# Antibody substitutions at an interface with ThiS

The target was the thiamine biosynthesis protein ThiS from Bacillales: MELRINGQPVTVPDTIVTIDDLIHHFKLNQRMIIVEQNRNILIKENHQKTTVQNGDHIELVQFVGGG

The starting Fv had a heavy chain (HC) and a light chain (LC), each numbered sequentially: VH: EVTLKESGPALVKPTQTLTLTCTFSGFSLSTDIVAVGWIRQPPGKALEWLANIDNEDDKSYNPSLKNRLTISKDTSKNQVVLTMTNMDPVDTATYYCARLYEAAYDVWGQGTMVTVSS VL: DIQMTQSPSSLSASVGDRVTITCLASEDIRQILAWYQQKPGKAPKLLIYAAKYLESGVPSRFSGSGSGTDYTLTISSLQPEDFATYYCQQLSSTPMTFGGGTKVEIK

This is the structural model for those sequences.
Amino acid sequence: MELRINGQPVTVPDTIVTIDDLIHHFKLNQRMIIVEQNRNILIKENHQKTTVQNGDHIELVQFVGGG
Amino acid sequence: EVTLKESGPALVKPTQTLTLTCTFSGFSLSTDIVAVGWIRQPPGKALEWLANIDNEDDKSYNPSLKNRLTISKDTSKNQVVLTMTNMDPVDTATYYCARLYEAAYDVWGQGTMVTVSS
Amino acid sequence: DIQMTQSPSSLSASVGDRVTITCLASEDIRQILAWYQQKPGKAPKLLIYAAKYLESGVPSRFSGSGSGTDYTLTISSLQPEDFATYYCQQLSSTPMTFGGGTKVEIK
């Protein structure tokens, strides 16, 4: 599956189904993050409910500690 | 129920170092995906963000104050400590600690008023 | 640093009025914006997070909207308990800056 993540083309396994799967794949599941999928902001409760589609434009925004 | 409470001196002299403690309950800064931040408000003025510390011990500071601020946590005591050096009368404000959860400060302490005066 | 320009700085309104408060960010904050209510002598209270999501226990007359740099808090029918100062805050990047506040007063 081909995605654009934080502006970069990325290939991920086809076993990735949800946004939550994507977060775990990048080992961000212990980080406070906000997800934007195709310019739609997703709250935490929607991460397990929202599927990742081939060609999606995803922003993974970490906040706190980036200093 | 999530609660936070600020403690520290009400009066500080110019040039002294301020140490504020945030004691919280109802969440864990070691196991929950959260942060604790400090925000201040001078009398009659807007809110100003100061610093955060998260569950991974990652820290961030307001760059206008970064050489004056130090934030730390003691997760065994459910405490976050802010130290601010070289206090000046313009630093007189109410100081709040608050929990950062899911892109907002969702629970705040009552605040503690700190006056900087000779 | 991202600057947050909040307008108006104050307004006078009557119970039942529709109130609109605006925050403009100096750059795209990707809807990572919160709205707070503060009454005199009290800590701020979270109303809206991620630009549009209502915090639990907040009345449905409060709503948030916007994207990019332009964000709005709306109170559809002002109640006596809504007379307060309102702040926006961006949390897209550090420092996590607040707007200057909007004081909503009785007309």

All structures and binding effects here were computed, and would need confirming by experiment.

## HC CDR2 and LC CDR3

The first mutant, HC K59L, replaced a lysine that only grazed target G65. Predicted affinity stayed about level, so the starting design remained the baseline. Leucine made the same marginal contact, suggesting that neither side chain contributed much.

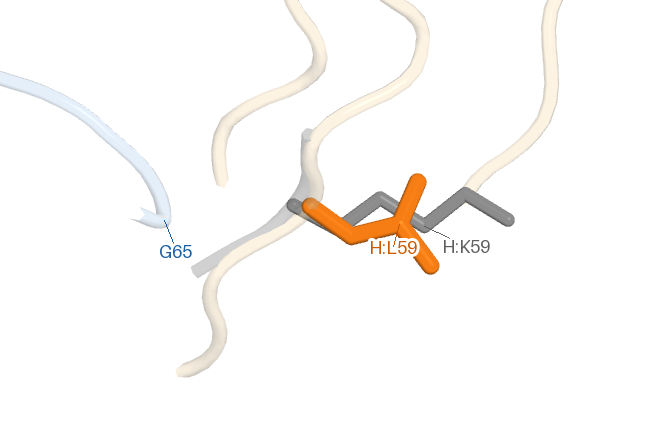
HC K59L is shown near target G65, with the old side chain in gray, the new one in orange and the target in blue. Throughout, dashed lines are the polar contacts of just the one model drawn; only those that persist from model to model count as bonds in the text.

HC D58E lengthened an aspartate that formed a salt bridge with target R31 and rested against G65. By the score, this mutant was comparable to the baseline, and it was not kept. Glutamate merely brushed G65, while HC N55 lost its hydrogen bond to the target Q30 backbone and HC E56 lost contact with R31. These interactions apparently counted for little.

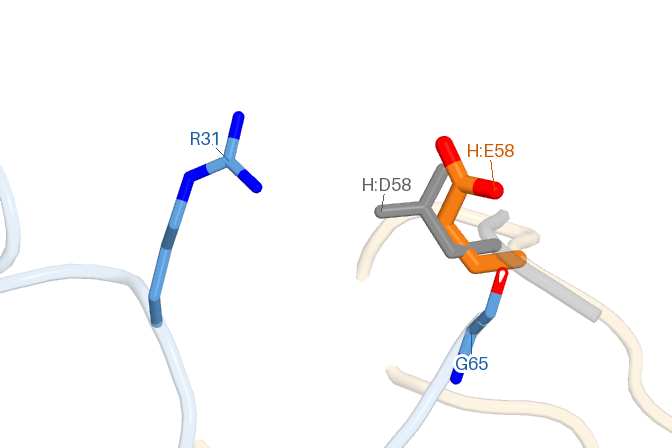
HC D58E is shown with target R31 and G65.

LC M96D put a charge in place of a CDR3 methionine that lay against target F63. The substitution was computed to be roughly neutral and was set aside. Aspartate found no steady partner, as might be expected beside a nonpolar ring. A new hydrogen bond from HC S60 to the target G65 backbone may have offset the loss.

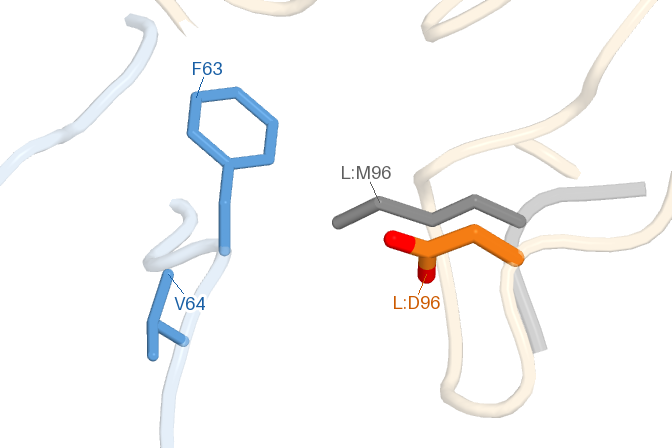
LC M96D is shown with target F63 and V64.

HC D58L removed the charge that paired with target R31, at a position also touching G65. Predicted affinity hardly moved, and the baseline stood. Leucine still packed against G65, and HC D54 lost contact with target V64. HC E56 now formed a salt bridge with R31, so a neighboring acid could apparently cover for the missing one.

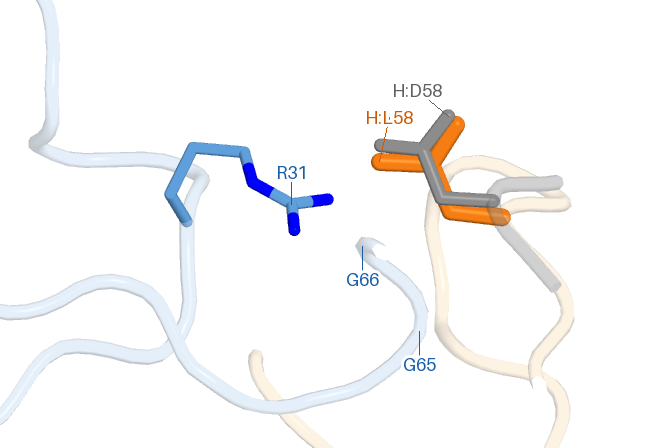
HC D58L is shown with target R31, G65 and G66.

## The HC loops around target M32

HC Y101W enlarged a CDR3 aromatic that lightly touched target M32 and K44. The modelled interface was about as good as before, and tyrosine was retained. Tryptophan settled against K44, but added contact with a flexible lysine may be worth little.

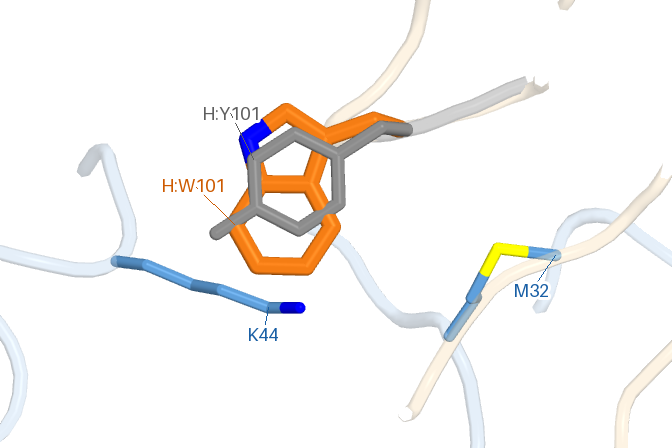
HC Y101W is shown with target M32 and K44.

HC D54F exchanged a CDR2 aspartate, packed against target V64, for an aromatic ring. Predicted affinity rose, and this mutant became the baseline. Phenylalanine contacted target M32 and F63, while HC S60 came to rest on G65. Burying a carboxylate among nonpolar groups is costly, so a ring able to pack with methionine and phenylalanine was probably a better match for this patch.

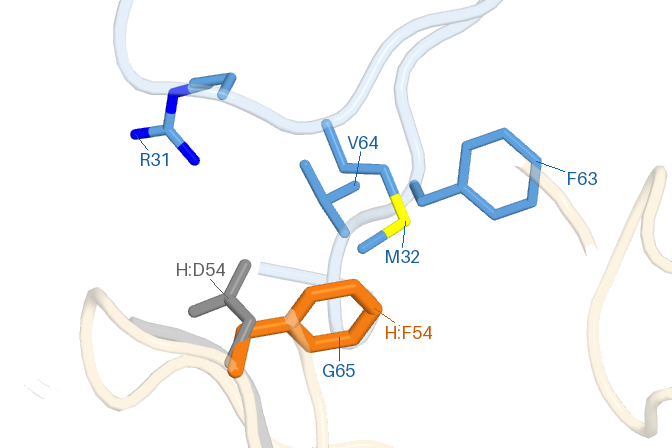
HC D54F is shown with target R31, M32, F63, V64 and G65.

## LC CDR2 and the adjoining framework

LC Y49L changed a framework tyrosine that leaned on target I43. The modelled interface improved, and the substitution joined HC D54F in the baseline. Leucine also packed against I43, while the salt bridge from HC D58 to target R31 and the contact from LC I32 to target V61 disappeared. The contacts do not explain the gain, though a smaller aliphatic side chain may have fitted more easily.

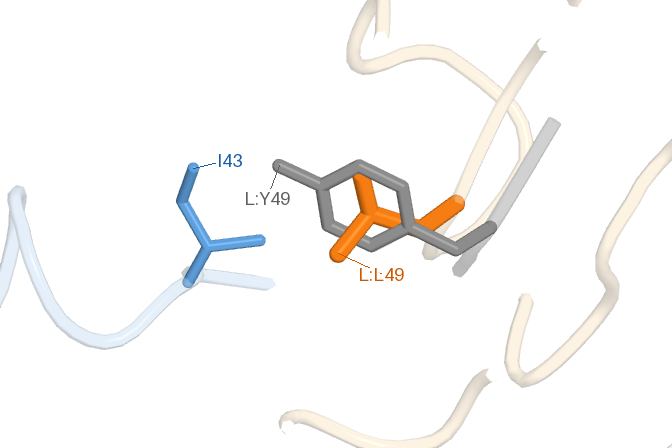
LC Y49L is shown with target I43.

LC Y53N shortened a tyrosine that, in this baseline, lay across target I41 and I43 and hydrogen-bonded to the I41 backbone. The mutant was expected to be a weaker binder and was dropped. Asparagine kept only the I43 contact, probably lacking the reach to do more. Elsewhere, HC D58 regained its salt bridge, LC R30 shifted its packing from target V61 to E59, and LC Q31 lost a hydrogen bond to the target R39 backbone.

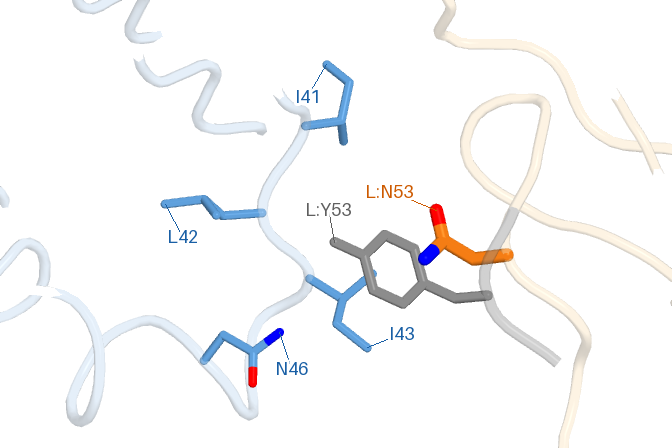
LC Y53N is shown with target I41, L42, I43 and N46.

LC A50R placed a long, charged side chain where alanine touched target I41. Predicted affinity was essentially unchanged, so alanine stayed. Arginine spread over target I34, I41 and I43 and hydrogen-bonded to the L42 backbone, and LC Y53 also reached L42. LC R30 gained a salt bridge to target E36 but left V61, and LC Q31 lost its bond to R39. Those losses, or the cost of partly burying a charge, may have cancelled the gains.

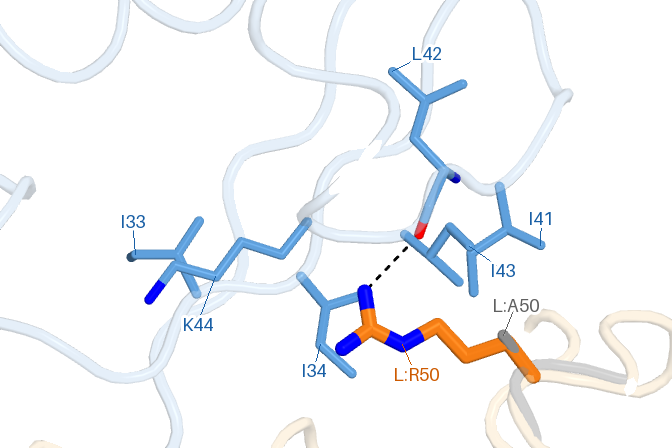
LC A50R is shown with target I34, I41, L42 and I43 and their neighbors.

## The CDR2 loops of both chains

HC D58E was tested on the updated baseline, where the aspartate only skimmed target R31, V64 and G65. It was computed to be about neutral and was not carried forward. Glutamate formed a salt bridge with R31 and packed against V64, while LC R30 lost contact with target V61. Neither losing this bridge earlier nor gaining it here mattered much, perhaps because water competes well for exposed charges.

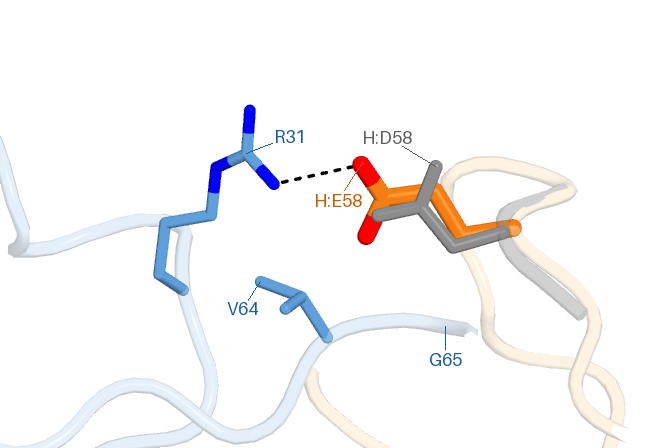
HC D58E is shown with target R31, V64 and G65.

LC Y53L swapped in an aliphatic side chain for the tyrosine that covered target I41 and I43 and bonded to the I41 backbone. The modelled interface deteriorated, and the baseline was kept. Leucine scarcely reached either isoleucine. Hydrogen bonds from LC Q31 to target R39 and from LC K52 to target N40 were lost, as was packing between LC I32 and target I34. Hydrophobicity alone seemed insufficient at this position.

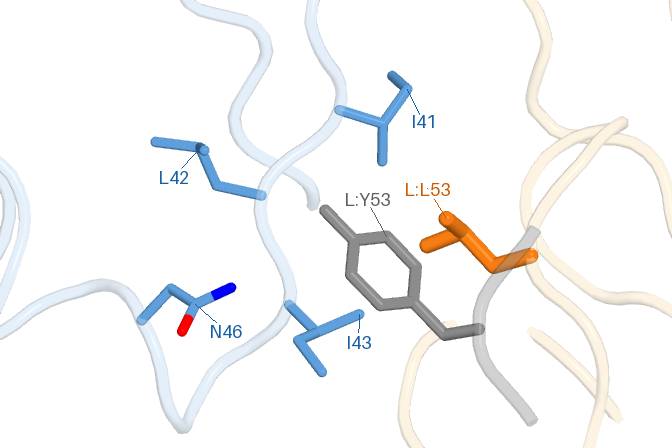
LC Y53L is shown with target I41, L42, I43 and N46.

## HC CDR3 and the LC around target I43

HC E102D trimmed a methylene from a glutamate that packed against target K44 and hydrogen-bonded to its backbone. This mutant was superior by the score and became the baseline. Aspartate preserved both interactions and also touched target I43. Elsewhere, HC Y101 packed against K44, HC N55 bonded to the target Q30 backbone, and LC R30 traded its target V61 contact for a salt bridge with E36. The shorter acid may have let the loop sit closer, though the benefit could lie in any of these shifts.

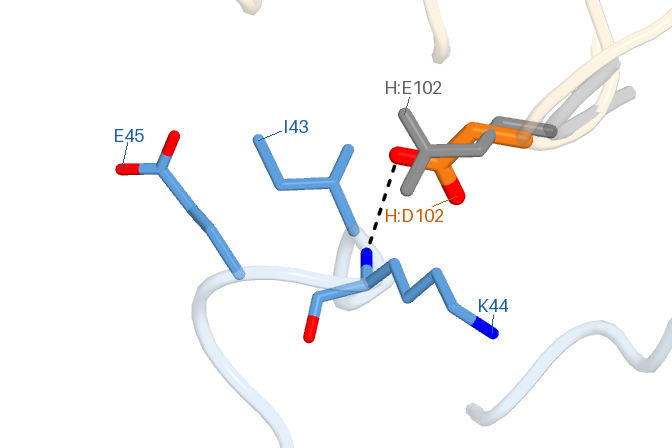
HC E102D is shown with target I43, K44 and E45.

LC L49F introduced a ring where leucine rested on target I43. Predicted affinity fell, so leucine was retained. Phenylalanine still contacted I43, and LC I32 regained target V61. However, LC Y53 no longer packed against target I41, and LC R30 lost its salt bridge to E36 and its packing on E59. The ring may have crowded its neighbors out of position.

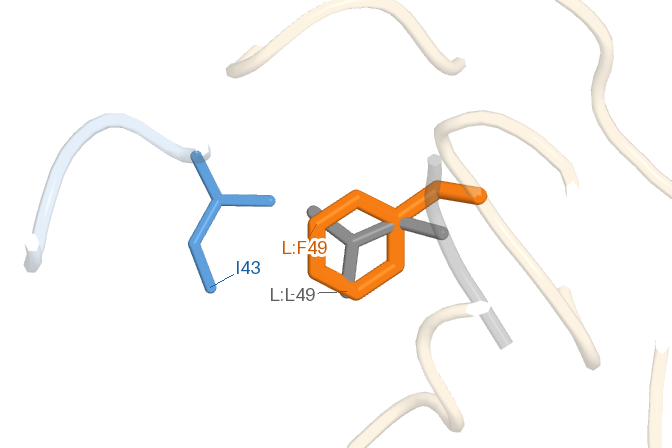
LC L49F is shown with target I43.

LC L49Y put the starting tyrosine in place of the same leucine beside target I43. The substitution was computed to be unfavorable and was rejected. Tyrosine kept the I43 contact, but LC Y53 again lost its packing on I41 and LC R30 its bridge to E36, while HC L100 parted from target F63. The similar behavior of both aromatics pointed to ring bulk, more than the hydroxyl, as the likely problem.

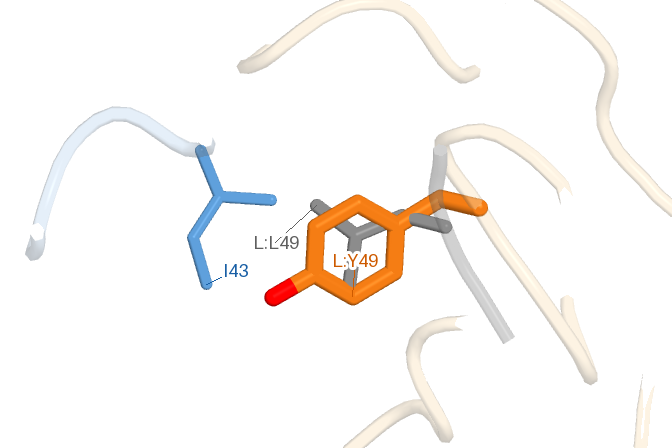
LC L49Y is shown with target I43.

LC Y53Q substituted a flexible amide for the tyrosine spanning target I41 and I43 and bonding to the I41 backbone. The mutant was inferior by the score and was discarded. Glutamine touched only I43, while LC K52 lost its bond to target N40 and HC L100 its contact with F63. Like asparagine and leucine, it probably could not supply both a broad surface and a well-placed hydrogen bond donor.

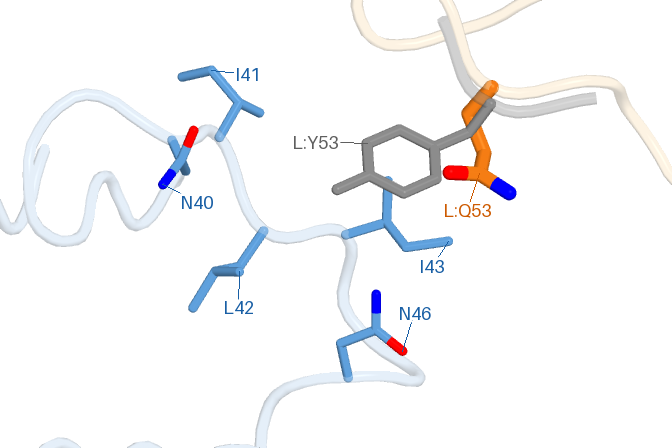
LC Y53Q is shown with target N40, I41, L42, I43 and N46.

## HC CDR2 and the target's glycine tail

HC K59L was tested in a setting where the lysine's backbone hydrogen-bonded to that of target G67. Predicted affinity held about steady, leaving the baseline in place. Leucine made only glancing contact with target G65, G66 and G67, and HC L100 lost its packing on F63. A glycine tail is likely to be mobile, which may explain why that bond counted for little.

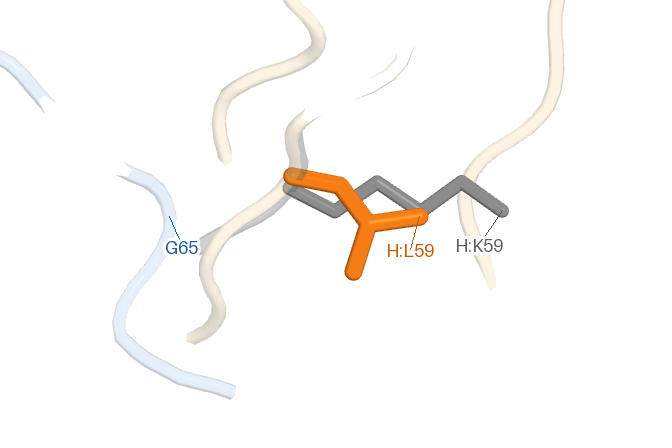
HC K59L is shown with target G65.

## The interface as a whole

The best design in the series carried HC D54F + HC E102D + LC Y49L. It was expected to be a far stronger binder than the start, although its interface was modelled with only moderate confidence.

Its sequence was: VH: EVTLKESGPALVKPTQTLTLTCTFSGFSLSTDIVAVGWIRQPPGKALEWLANIFNEDDKSYNPSLKNRLTISKDTSKNQVVLTMTNMDPVDTATYYCARLYDAAYDVWGQGTMVTVSS VL: DIQMTQSPSSLSASVGDRVTITCLASEDIRQILAWYQQKPGKAPKLLILAAKYLESGVPSRFSGSGSGTDYTLTISSLQPEDFATYYCQQLSSTPMTFGGGTKVEIK

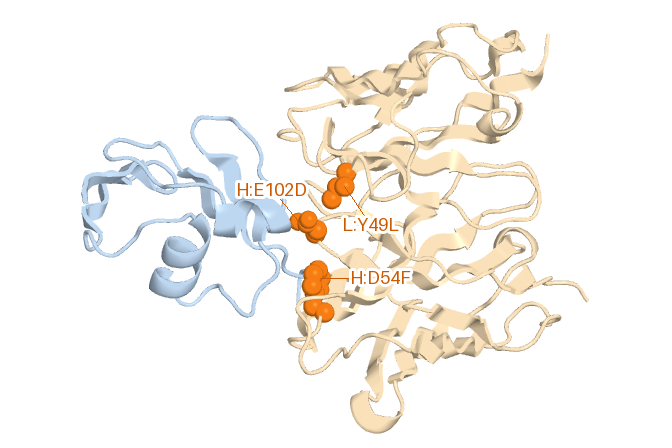
The whole complex is shown with ThiS in pale blue, the Fv in pale orange, and HC F54, HC D102 and LC L49 as orange spheres.

The predictions favored a binder that covered two nonpolar patches on ThiS with well-fitted side chains. At target M32 and F63, they preferred an aromatic ring to an acid at HC 54, alongside packing from HC I33, L100 and A103 and LC L91. Around target I41 and I43, they favored leucine at LC 49 and tyrosine at LC 53, which offered both a ring and a hydrogen bond to the target backbone. A short acid at HC 102 suited the adjacent K44.

The predictions argued against phenylalanine or tyrosine at LC 49, and against amides or leucine at LC 53. Substitutions at HC 58, HC 59 and LC 96 made little computed difference, and larger side chains at HC 101 and LC 50 added contacts without raising predicted affinity.